The target is a RidA family protein from Actinomycetes.

Target sequence: MNRFINREGSDLARYGLSGGAVAGGLVFAAATARDPDTMVRDVAAVSISDETRICLERLEATLKREGCSFADVVKINCYLSEDSYRSEFWRTYDEIFVTSGDPAVRITQIVGIACECRVELDAIAVVPATV

Starting antibody Fv, numbered sequentially along each chain: VH: QVQLQESGPGLVKPSETLSLTCTVSGFLSALSTLSWIRQPPGKGLEWIGYIYQSGFTRFHSPLKSRVTISVDTSKNQFSLKLSSVTAADTAVYYCAKSGFKYTSSGYYSRAFDYWGQGTLVTVSS VL: DIQMTQSPSSLSASVGDRVTITCRASENIYRQLAWYQQKQGKAPKLLLYAADNLEDGVPSRFSGSGSGTDYTLTISSLQPEDFATYFCQHGYDDSFTFGQGTKLEIK

Structure prediction before any mutation:
Amino acid sequence: MNRFINREGSDLARYGLSGGAVAGGLVFAAATARDPDTMVRDVAAVSISDETRICLERLEATLKREGCSFADVVKINCYLSEDSYRSEFWRTYDEIFVTSGDPAVRITQIVGIACECRVELDAIAVVPATV
Amino acid sequence: QVQLQESGPGLVKPSETLSLTCTVSGFLSALSTLSWIRQPPGKGLEWIGYIYQSGFTRFHSPLKSRVTISVDTSKNQFSLKLSSVTAADTAVYYCAKSGFKYTSSGYYSRAFDYWGQGTLVTVSS
Amino acid sequence: DIQMTQSPSSLSASVGDRVTITCRASENIYRQLAWYQQKQGKAPKLLLYAADNLEDGVPSRFSGSGSGTDYTLTISSLQPEDFATYFCQHGYDDSFTFGQGTKLEIK
């Protein structure tokens, strides 16, 4: 049975969105640094590193509800609004997300991003097997 | 919620390696860093370096050549090694967790919200 | 590196006084500033984060303000248990720098 997940304190459903979903043994998660009250980039997202950390924290929060960590992510798509952000984004991402194990399949694209955000992520994780 | 406990020898001979372990109980987010911070007697606080659970480290520049920080994620244990110690390395050594904190205004801070009790390490012959 | 300068280095005040301690960063730290209290023989305790947000369990007589490079910690009515050393700390870049500390003595 499919389940849908929203970040605590957010009602994305009123905008026709879910922050995450669980189906077929997979967790689907998306993360932005958008403030749900103002619908623009969170004021805490000052640097690209700050925005990246906010996105990763929100991604982790969704994964954690399903017993997943970043180590369970097999695919991640990274979206940046300008290529000049790439080095700072990759550095911050690599410091936090990349574990000593096999890295997730990652692609980074330069695209327009809504709500004045500069960084956006979506990911697919595998729900850990239970015995 | 989170508790930190430093352990290791309190006395180290000059030129040897200072070695400490920090054991963390409770949940530790992948966005949290574990830092080592020291305080020489009667002096201020000096940040030594941090580690993410990913194994990524950063060090205070003047200490970088002598410092190793590592993590054993299966045991939630973090270690500090400081090589070639002198009397100047005598201090109380803390481990501290920094975390991600939101505010109602949307700002956040990488602040040290949980600290161990500290352990005094004396460098003496 | 971003340097943090605290002022004053020490001060004496009476119970009930309003006390202000300042911290200046060498460049903009975007309110990513924390304040700590350290009593003798104890680990530092987080008081405020993000310049003006009170940590859980900290009395409301503690408050913070500031932006850019200039920040203040205020104790609105000093209590006997507030005698301690106070540190500011920035977390903006990839180094964590503390101010040199302010020793507060109760008259």
């Amino acid at each position: 049975m499919n389940r849908f997940i929203n970040r605590e304190g957010s009602d994305l459903a009123r905008y026709g969105l879910s922050g995450g979903a669980v189906a077929g043994g997979l967790v689907f998660a998306a993360a932005t640094a958008r403030d749900p009250d103002t619908m623009v980039r969170d004021v805490a997202a000052v640097s690209i590193s700050d925005e990246t950390r906010i996105c990763l924290e929100r991604l982790e929060a969704t994964l954690k509800r399903e017993g997943c960590s970043f180590a369970d992510v097999v695919k991640i798509n990274c979206y940046l609004s300008e290529d000049s952000y790439r080095s700072e984004f990759w550095r911050t991402y690599d410091e936090i997300f990349v574990t000593s194990g096999d890295p997730a399949v990652r692609i980074t694209q330069i695209v327009g991003i809504a709500c004045e955000c500069r960084v956006e992520l979506d990911a697919i994780a595998v729900v850990p097997a239970t015995v | 919620q989170v508790q930190l406990q430093e352990s290791g020898p309190g006395l180290v001979k000059p030129s040897e390696t200072l070695s400490l372990t920090c054991t963390v109980s409770g949940f530790l987010s992948a966005l949290s860093t574990l830092s080592w911070i020291r305080q020489p007697p009667g002096k201020g606080l000096e940040w030594i370096g941090y580690i993410y659970q990913s194994g990524f480290t950063r060090f205070h520049s003047p200490l970088k050549s002598r410092v190793t920080i590592s993590v054993d994620t299966s045991k939630n244990q973090f270690s500090l090694k400081l090589s070639s110690v002198t009397a100047a390395d005598t201090a109380v050594y803390y481990c501290a967790k920094s975390g991600f904190k939101y505010t109602s205004s949307g700002y956040y801070s990488r602040a040290f919200d949980y600290w161990g009790q500290g352990t005094l390490v004396t460098v003496s012959s | 590196d971003i340097q943090m300068t605290q002022s004053p280095s020490s001060l004496s005040a009476s119970v009930g006084d309003r006390v202000t301690i300042t911290c200046r960063a060498s460049e903009n730290i975007y309110r990513q500033l924390a304040w700590y209290q350290q009593k003798q023989g104890k680990a530092p305790k987080l008081l405020l984060y993000a310049a003006d947000n009170l940590e859980d369990g900290v009395p409301s007589r503690f408050s913070g303000s500031g932006s850019g490079t200039d920040y203040t910690l205020t104790i609105s009515s000093l209590q006997p248990e507030d005698f301690a050393t106070y540190f500011c700390q920035h977390g903006y870049d990839d180094s964590f720098t503390f101010g040199q500390g302010t020793k507060l003595e109760i008259k």

All structures and binding outcomes described here are computational estimates, and none has been measured.

The first round makes the substitution heavy p.Ser29Thr in CDR-H1, where the serine hydrogen-bonds to Glu60 on a target helix. Following this change, the binder is predicted to bind less tightly than the starting design, which remains the incumbent. The variant cannot be placed on the target with confidence. Threonine keeps the hydroxyl, so its added methyl branch may crowd the site or strain the loop.

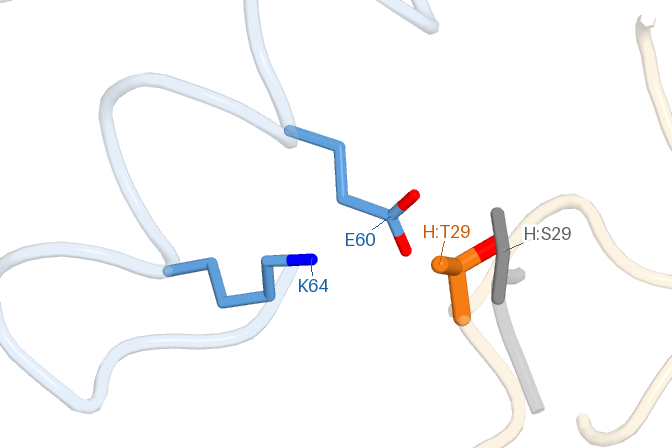
Heavy p.Ser29Thr is overlaid on the earlier design's pose near target Glu60 and Lys64, with the old side chain gray, the new one orange and target residues blue. The close-ups each come from a single predicted structure, whose polar contacts are dashed; the text follows the consensus of the predictions, so the two can differ.

Round two tests heavy p.Ala30Tyr. The alanine hydrogen-bonds through its backbone to target Glu60 and rests against target Phe70. The predicted verdict is that binding worsens, and the incumbent stays. No dependable binding geometry emerges. The much larger ring may be hard to accommodate in this version of the antibody, though there are no reliable contacts to confirm that.

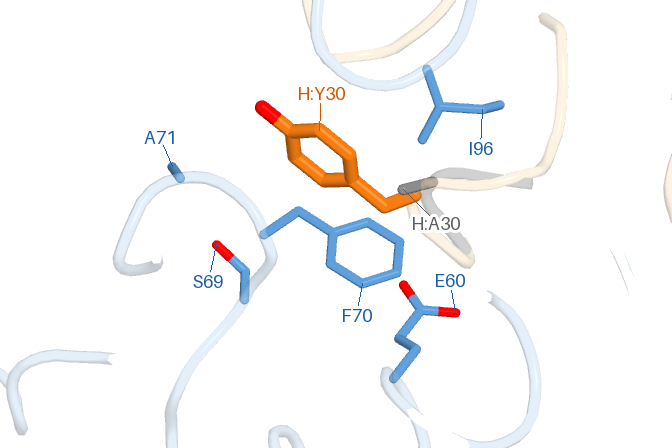
Heavy p.Ala30Tyr is shown with target Glu60, Ser69, Phe70, Ala71 and Ile96.

Round three introduces heavy p.Gln53Leu at a CDR-H2 position with no consistent target contact. Judged against the incumbent, the variant's modelled hold is firmer, and the substitution is carried forward. Leucine makes no consistent contact either. In CDR-H3, heavy Tyr102 leaves target Ile54, heavy Gly106 loses its backbone hydrogen bond to target Ala44, and heavy Arg110 no longer lies near the like-charged target Arg53. Relief of that repulsion could help, but the contacts offer no clear explanation.

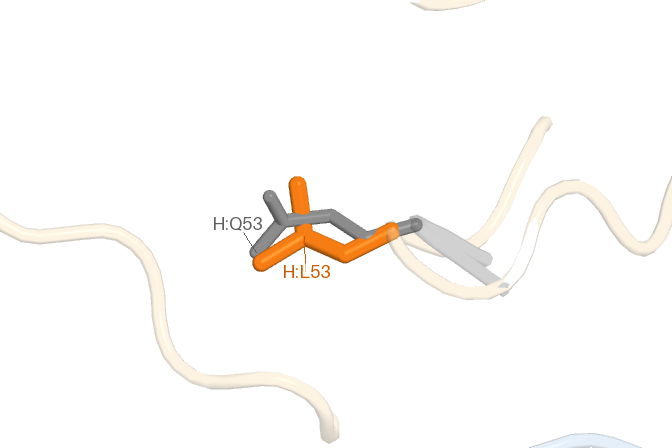
Heavy p.Gln53Leu is shown with no target residue near enough to draw.

Round four combines heavy p.Ala30Tyr/p.Tyr102Arg. The alanine still touches target Glu60 and Phe70, while the tyrosine in CDR-H3 now lies against target Ala44. Carrying both substitutions, the predicted complex appears more stable, and this variant becomes the incumbent. Heavy Tyr30 preserves both of the alanine's contacts. Heavy Arg102 forms a salt bridge with target Glu57, although it also approaches the positive target Arg58, and heavy Phe100 gains packing against Glu57. The new charge pairing is a plausible benefit, but this round cannot apportion credit. It does show that a substitution disfavored alone can be accommodated in another background.

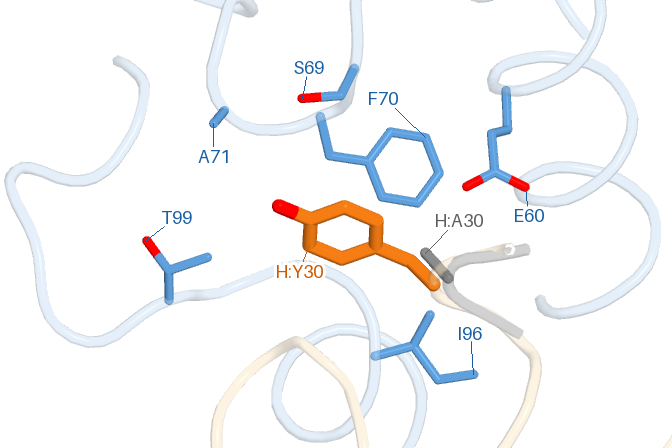
Heavy p.Ala30Tyr is shown among target Glu60, Ser69, Phe70, Ala71, Ile96 and Thr99.

In round five, heavy p.Arg102Lys replaces the arginine that lies between target Glu57 and Arg58. With lysine there, the binder is expected to bind about as tightly as the incumbent, so arginine is retained. The lysine forms a salt bridge with Asp42 and contacts Ala44, both in a target loop. With two acidic partners in reach, positive charge seems to matter more than the particular pairing.

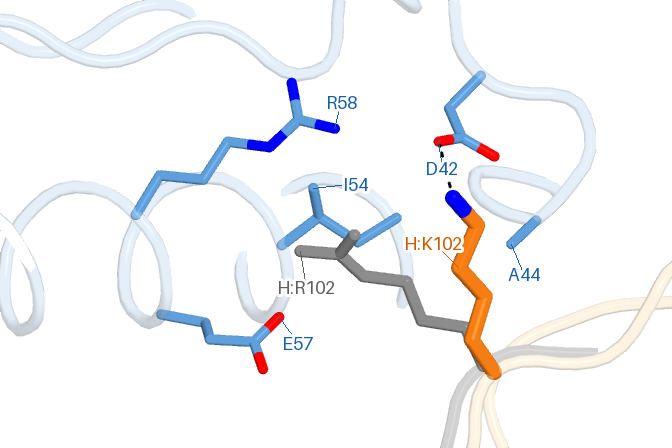
Heavy p.Arg102Lys is shown with target Asp42, Ala44, Ile54, Glu57 and Arg58.

Round six examines heavy p.Tyr52Asn, at a CDR-H2 tyrosine that leans on target Ile96. The computed verdict is weaker binding, and the tyrosine stays. Asparagine hydrogen-bonds to the backbone of target Glu95, while heavy Ser54 shifts its hydrogen bonding from that backbone to those of target Ile96 and Val98. These polar contacts apparently fail to compensate for losing a broad ring against a hydrophobic side chain.

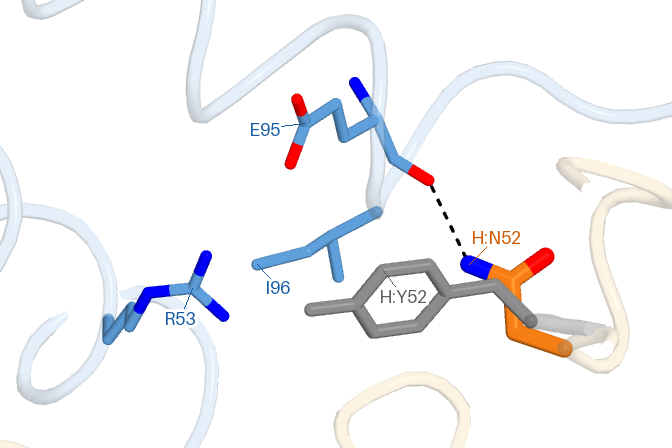
Heavy p.Tyr52Asn is shown beside target Arg53, Glu95 and Ile96.

Round seven makes heavy p.Leu31Phe. This CDR-H1 leucine nestles among the target's helical residues Arg53, Leu56, Glu57 and Ile96. Relative to the incumbent, the predicted hold is far looser, and the substitution is discarded. The modelling finds no trustworthy placement for the variant. Phenylalanine is also hydrophobic, so the likely difficulty is fitting a larger, flat ring into a space that suits leucine.

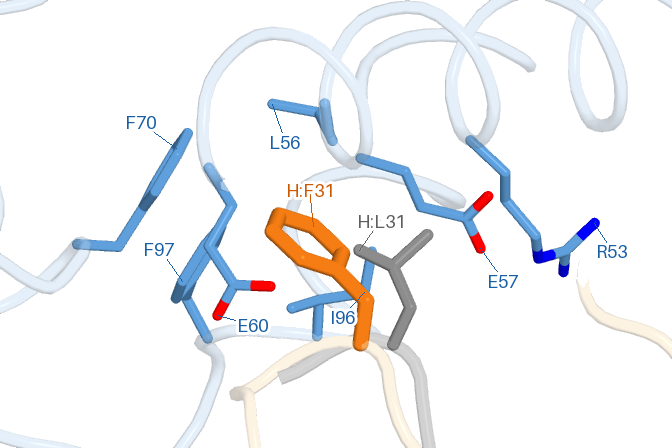
Heavy p.Leu31Phe is shown among target Arg53, Leu56, Glu57, Glu60, Phe70, Ile96 and Phe97.

Round eight applies heavy p.Leu53Gln, restoring the original residue where leucine has no lasting target contact. With this reversion, the modelled complex appears about as stable as the incumbent, which keeps its leucine. Glutamine likewise stays clear of the target, and the salt bridge from heavy Arg102 to target Glu57 disappears at no evident cost. Leucine's earlier advantage thus seems to depend on background. This variant also differs from that of round two only by heavy Arg102, which suggests that the arginine helps when heavy Tyr30 is present.

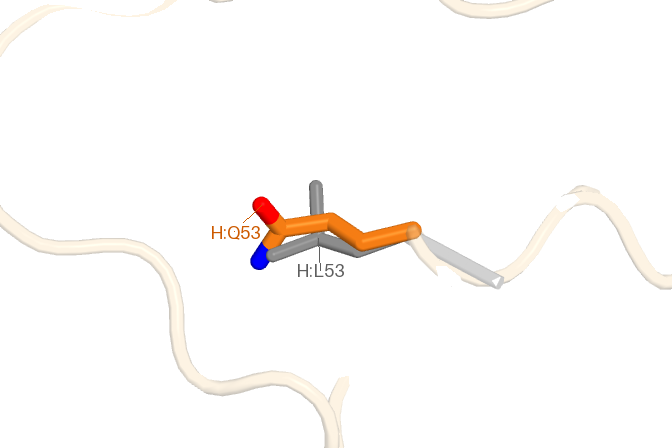
Heavy p.Leu53Gln is shown with no target residue within drawing range.

Round nine turns to heavy p.Tyr108Leu in CDR-H3. The tyrosine touched target Ala44 and Ile54 in the starting design but has no persistent contact in the incumbent. After the substitution, the binder is predicted to bind more tightly, and it becomes the new incumbent. Leucine settles against target Ala44 and Asp50, and heavy Gly106 regains its backbone hydrogen bond to Ala44. The smaller side chain may let CDR-H3 sit closer to this target loop. That seemingly outweighs the departure of heavy Phe100 and Arg102 from target Glu57, and the approach of light Asp94 to the similarly charged target Glu95.

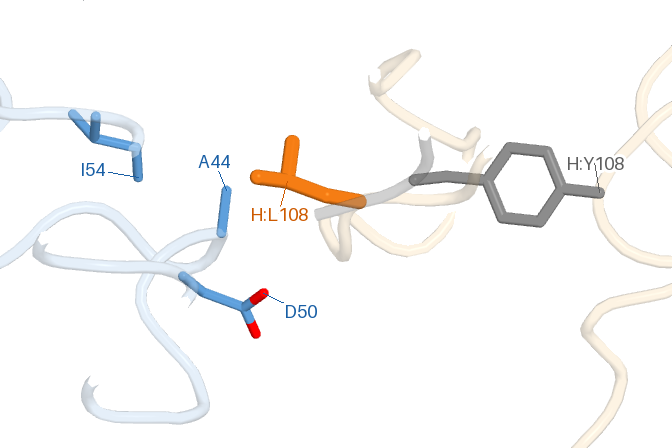
Heavy p.Tyr108Leu is shown with target Ala44, Asp50 and Ile54.

Round ten tests heavy p.Thr103Ser, at a CDR-H3 threonine that does not regularly touch the target. The verdict on predicted binding is essentially no change, and the incumbent stands. Serine makes no regular contact either, and heavy Tyr30 loses a contact it has acquired with target Ser69. Removing a methyl group outside the contact surface probably matters little.

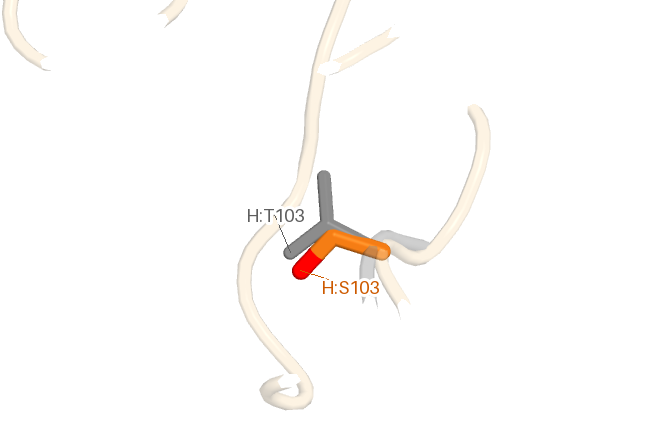
Heavy p.Thr103Ser is shown with no target residue close enough to include.

In round eleven, heavy p.Arg102Asp reverses the charge of a residue that now forms a salt bridge with target Asp42. Compared with the incumbent, the computed hold is much looser, so arginine remains. The aspartate loses the bridge and lies near the negative target Glu57. Heavy Leu108 also parts from target Ala44, and heavy Tyr30 from target Ser69. Together with the tolerance for lysine, this points to an acidic patch that welcomes positive charge and repels negative charge.

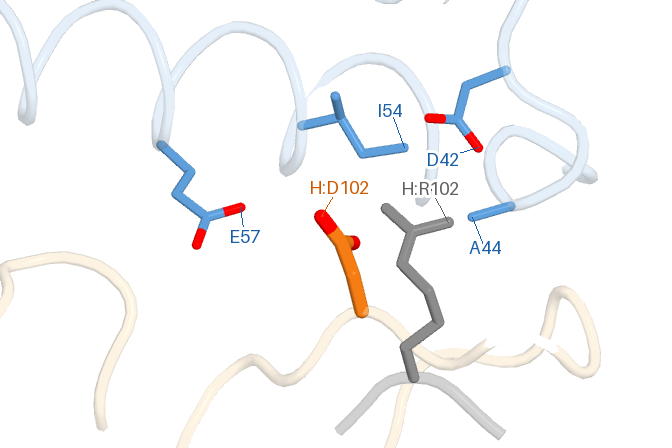
Heavy p.Arg102Asp is shown with target Asp42, Ala44, Ile54 and Glu57.

Round twelve makes heavy p.Leu31Pro, at the leucine enclosed by target Arg53, Leu56, Glu57 and Ile96. Carrying proline, the complex appears far less stable in prediction, and the incumbent is kept. The variant's position on the target is uncertain. Proline lacks leucine's reach and constrains the backbone, so it could both leave the site unfilled and distort CDR-H1.

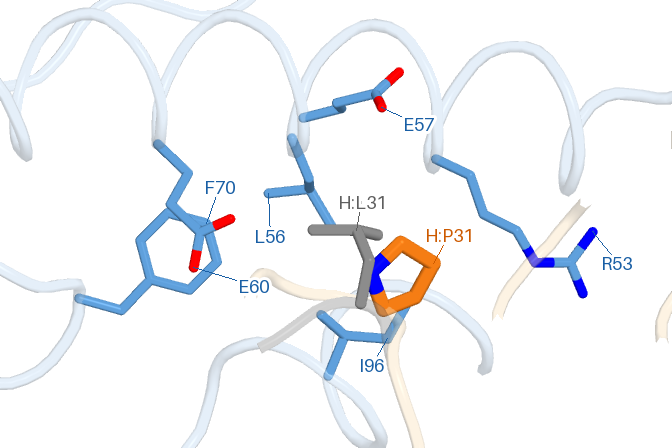
Heavy p.Leu31Pro is superimposed on the earlier design's pose, with target Arg53, Leu56, Glu57, Glu60, Phe70 and Ile96.

Round thirteen places heavy p.Leu31Asn against the same four target residues. Following this substitution, the binder is expected to bind much less tightly, and leucine is again retained. No reliable arrangement of the complex is obtained. Asparagine is close to leucine in shape, but its polar amide is poorly suited to target Leu56 and Ile96. The three replacements together suggest that this site requires both hydrophobicity and a close fit.

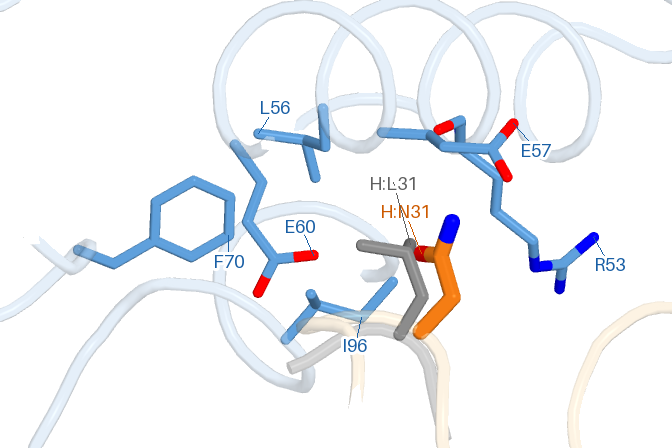
Heavy p.Leu31Asn is laid over the earlier design's pose, with target Arg53, Leu56, Glu57, Glu60, Phe70 and Ile96.

Round fourteen tests heavy p.Ser29Gly, at the serine hydrogen-bonded to target Glu60. The modelled verdict is a large loss of binding, and the serine stays. The variant has no well-defined docking position. Glycine removes the hydroxyl and may make the loop more flexible. Since threonine is also disfavored, the position appears to need a hydroxyl on a small, unbranched side chain.

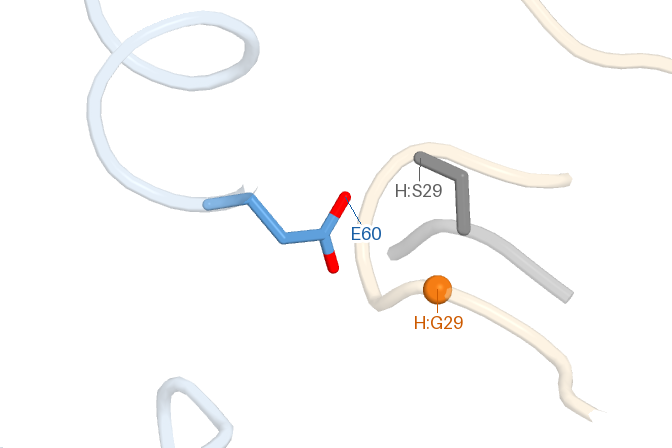
Heavy p.Ser29Gly is shown with target Glu60.

Round fifteen pairs heavy p.Thr103Ser/light p.Ser95Gln, the latter in CDR-L3. Neither original residue has a sustained target contact. Judged against the incumbent, the predicted hold is neither appreciably firmer nor looser, and the pair is not adopted. Both new residues also remain out of contact, consistent with conservative polar changes being tolerated at these positions.

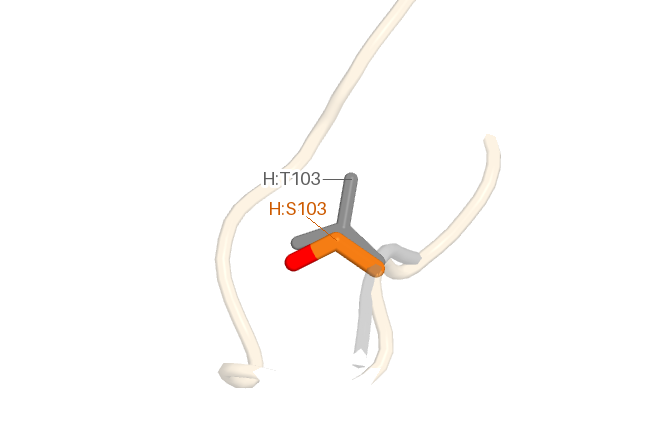
Heavy p.Thr103Ser is shown without target residues, as none lies near enough.

The best design overall is the incumbent from round nine, carrying heavy p.Ala30Tyr/p.Gln53Leu/p.Tyr102Arg/p.Tyr108Leu and an unchanged light chain. Its interface is confidently modelled, and it is predicted to bind far better than the starting design.

Final sequence: VH: QVQLQESGPGLVKPSETLSLTCTVSGFLSYLSTLSWIRQPPGKGLEWIGYIYLSGFTRFHSPLKSRVTISVDTSKNQFSLKLSSVTAADTAVYYCAKSGFKRTSSGYLSRAFDYWGQGTLVTVSS VL: DIQMTQSPSSLSASVGDRVTITCRASENIYRQLAWYQQKQGKAPKLLLYAADNLEDGVPSRFSGSGSGTDYTLTISSLQPEDFATYFCQHGYDDSFTFGQGTKLEIK

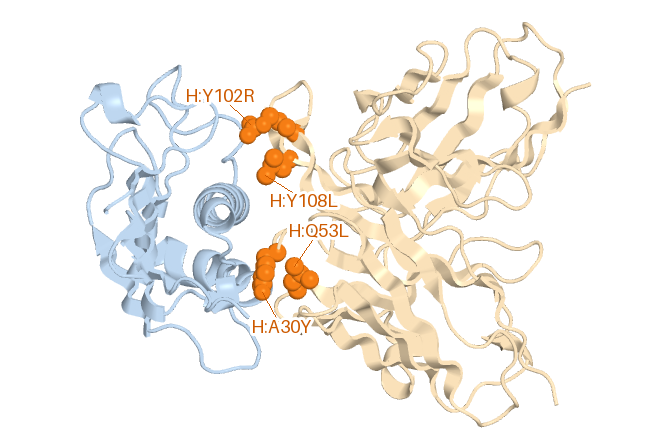
The whole final complex is shown with the target pale blue, the binder pale orange and side chains that differ from the start as orange spheres.

Against this target, the predictions favor an interface carried by the heavy chain. CDR-H1 is especially sensitive, preferring leucine at heavy 31 against target Arg53, Leu56, Glu57 and Ile96, and serine at heavy 29 for target Glu60. Tyrosine at heavy 30 fits beside target Ser69 and Phe70 in designs with a basic residue at heavy 102. In CDR-H2, aromatic packing from heavy Tyr52 onto target Ile96 is favored. Heavy Ser54, Phe56 and Arg58 engage target Glu95, while heavy Phe27 and Phe100 meet target Lys64 and Arg53 respectively, although none of these five was varied. In CDR-H3, the predictions favor arginine or lysine at heavy 102, within reach of target Asp42 and Glu57, and leucine at heavy 108 against target Ala44 and Asp50. They argue against a bulky, polar or backbone-constraining residue at heavy 31, threonine or glycine at heavy 29, trading the ring at heavy 52 for a small amide, and negative charge at heavy 102.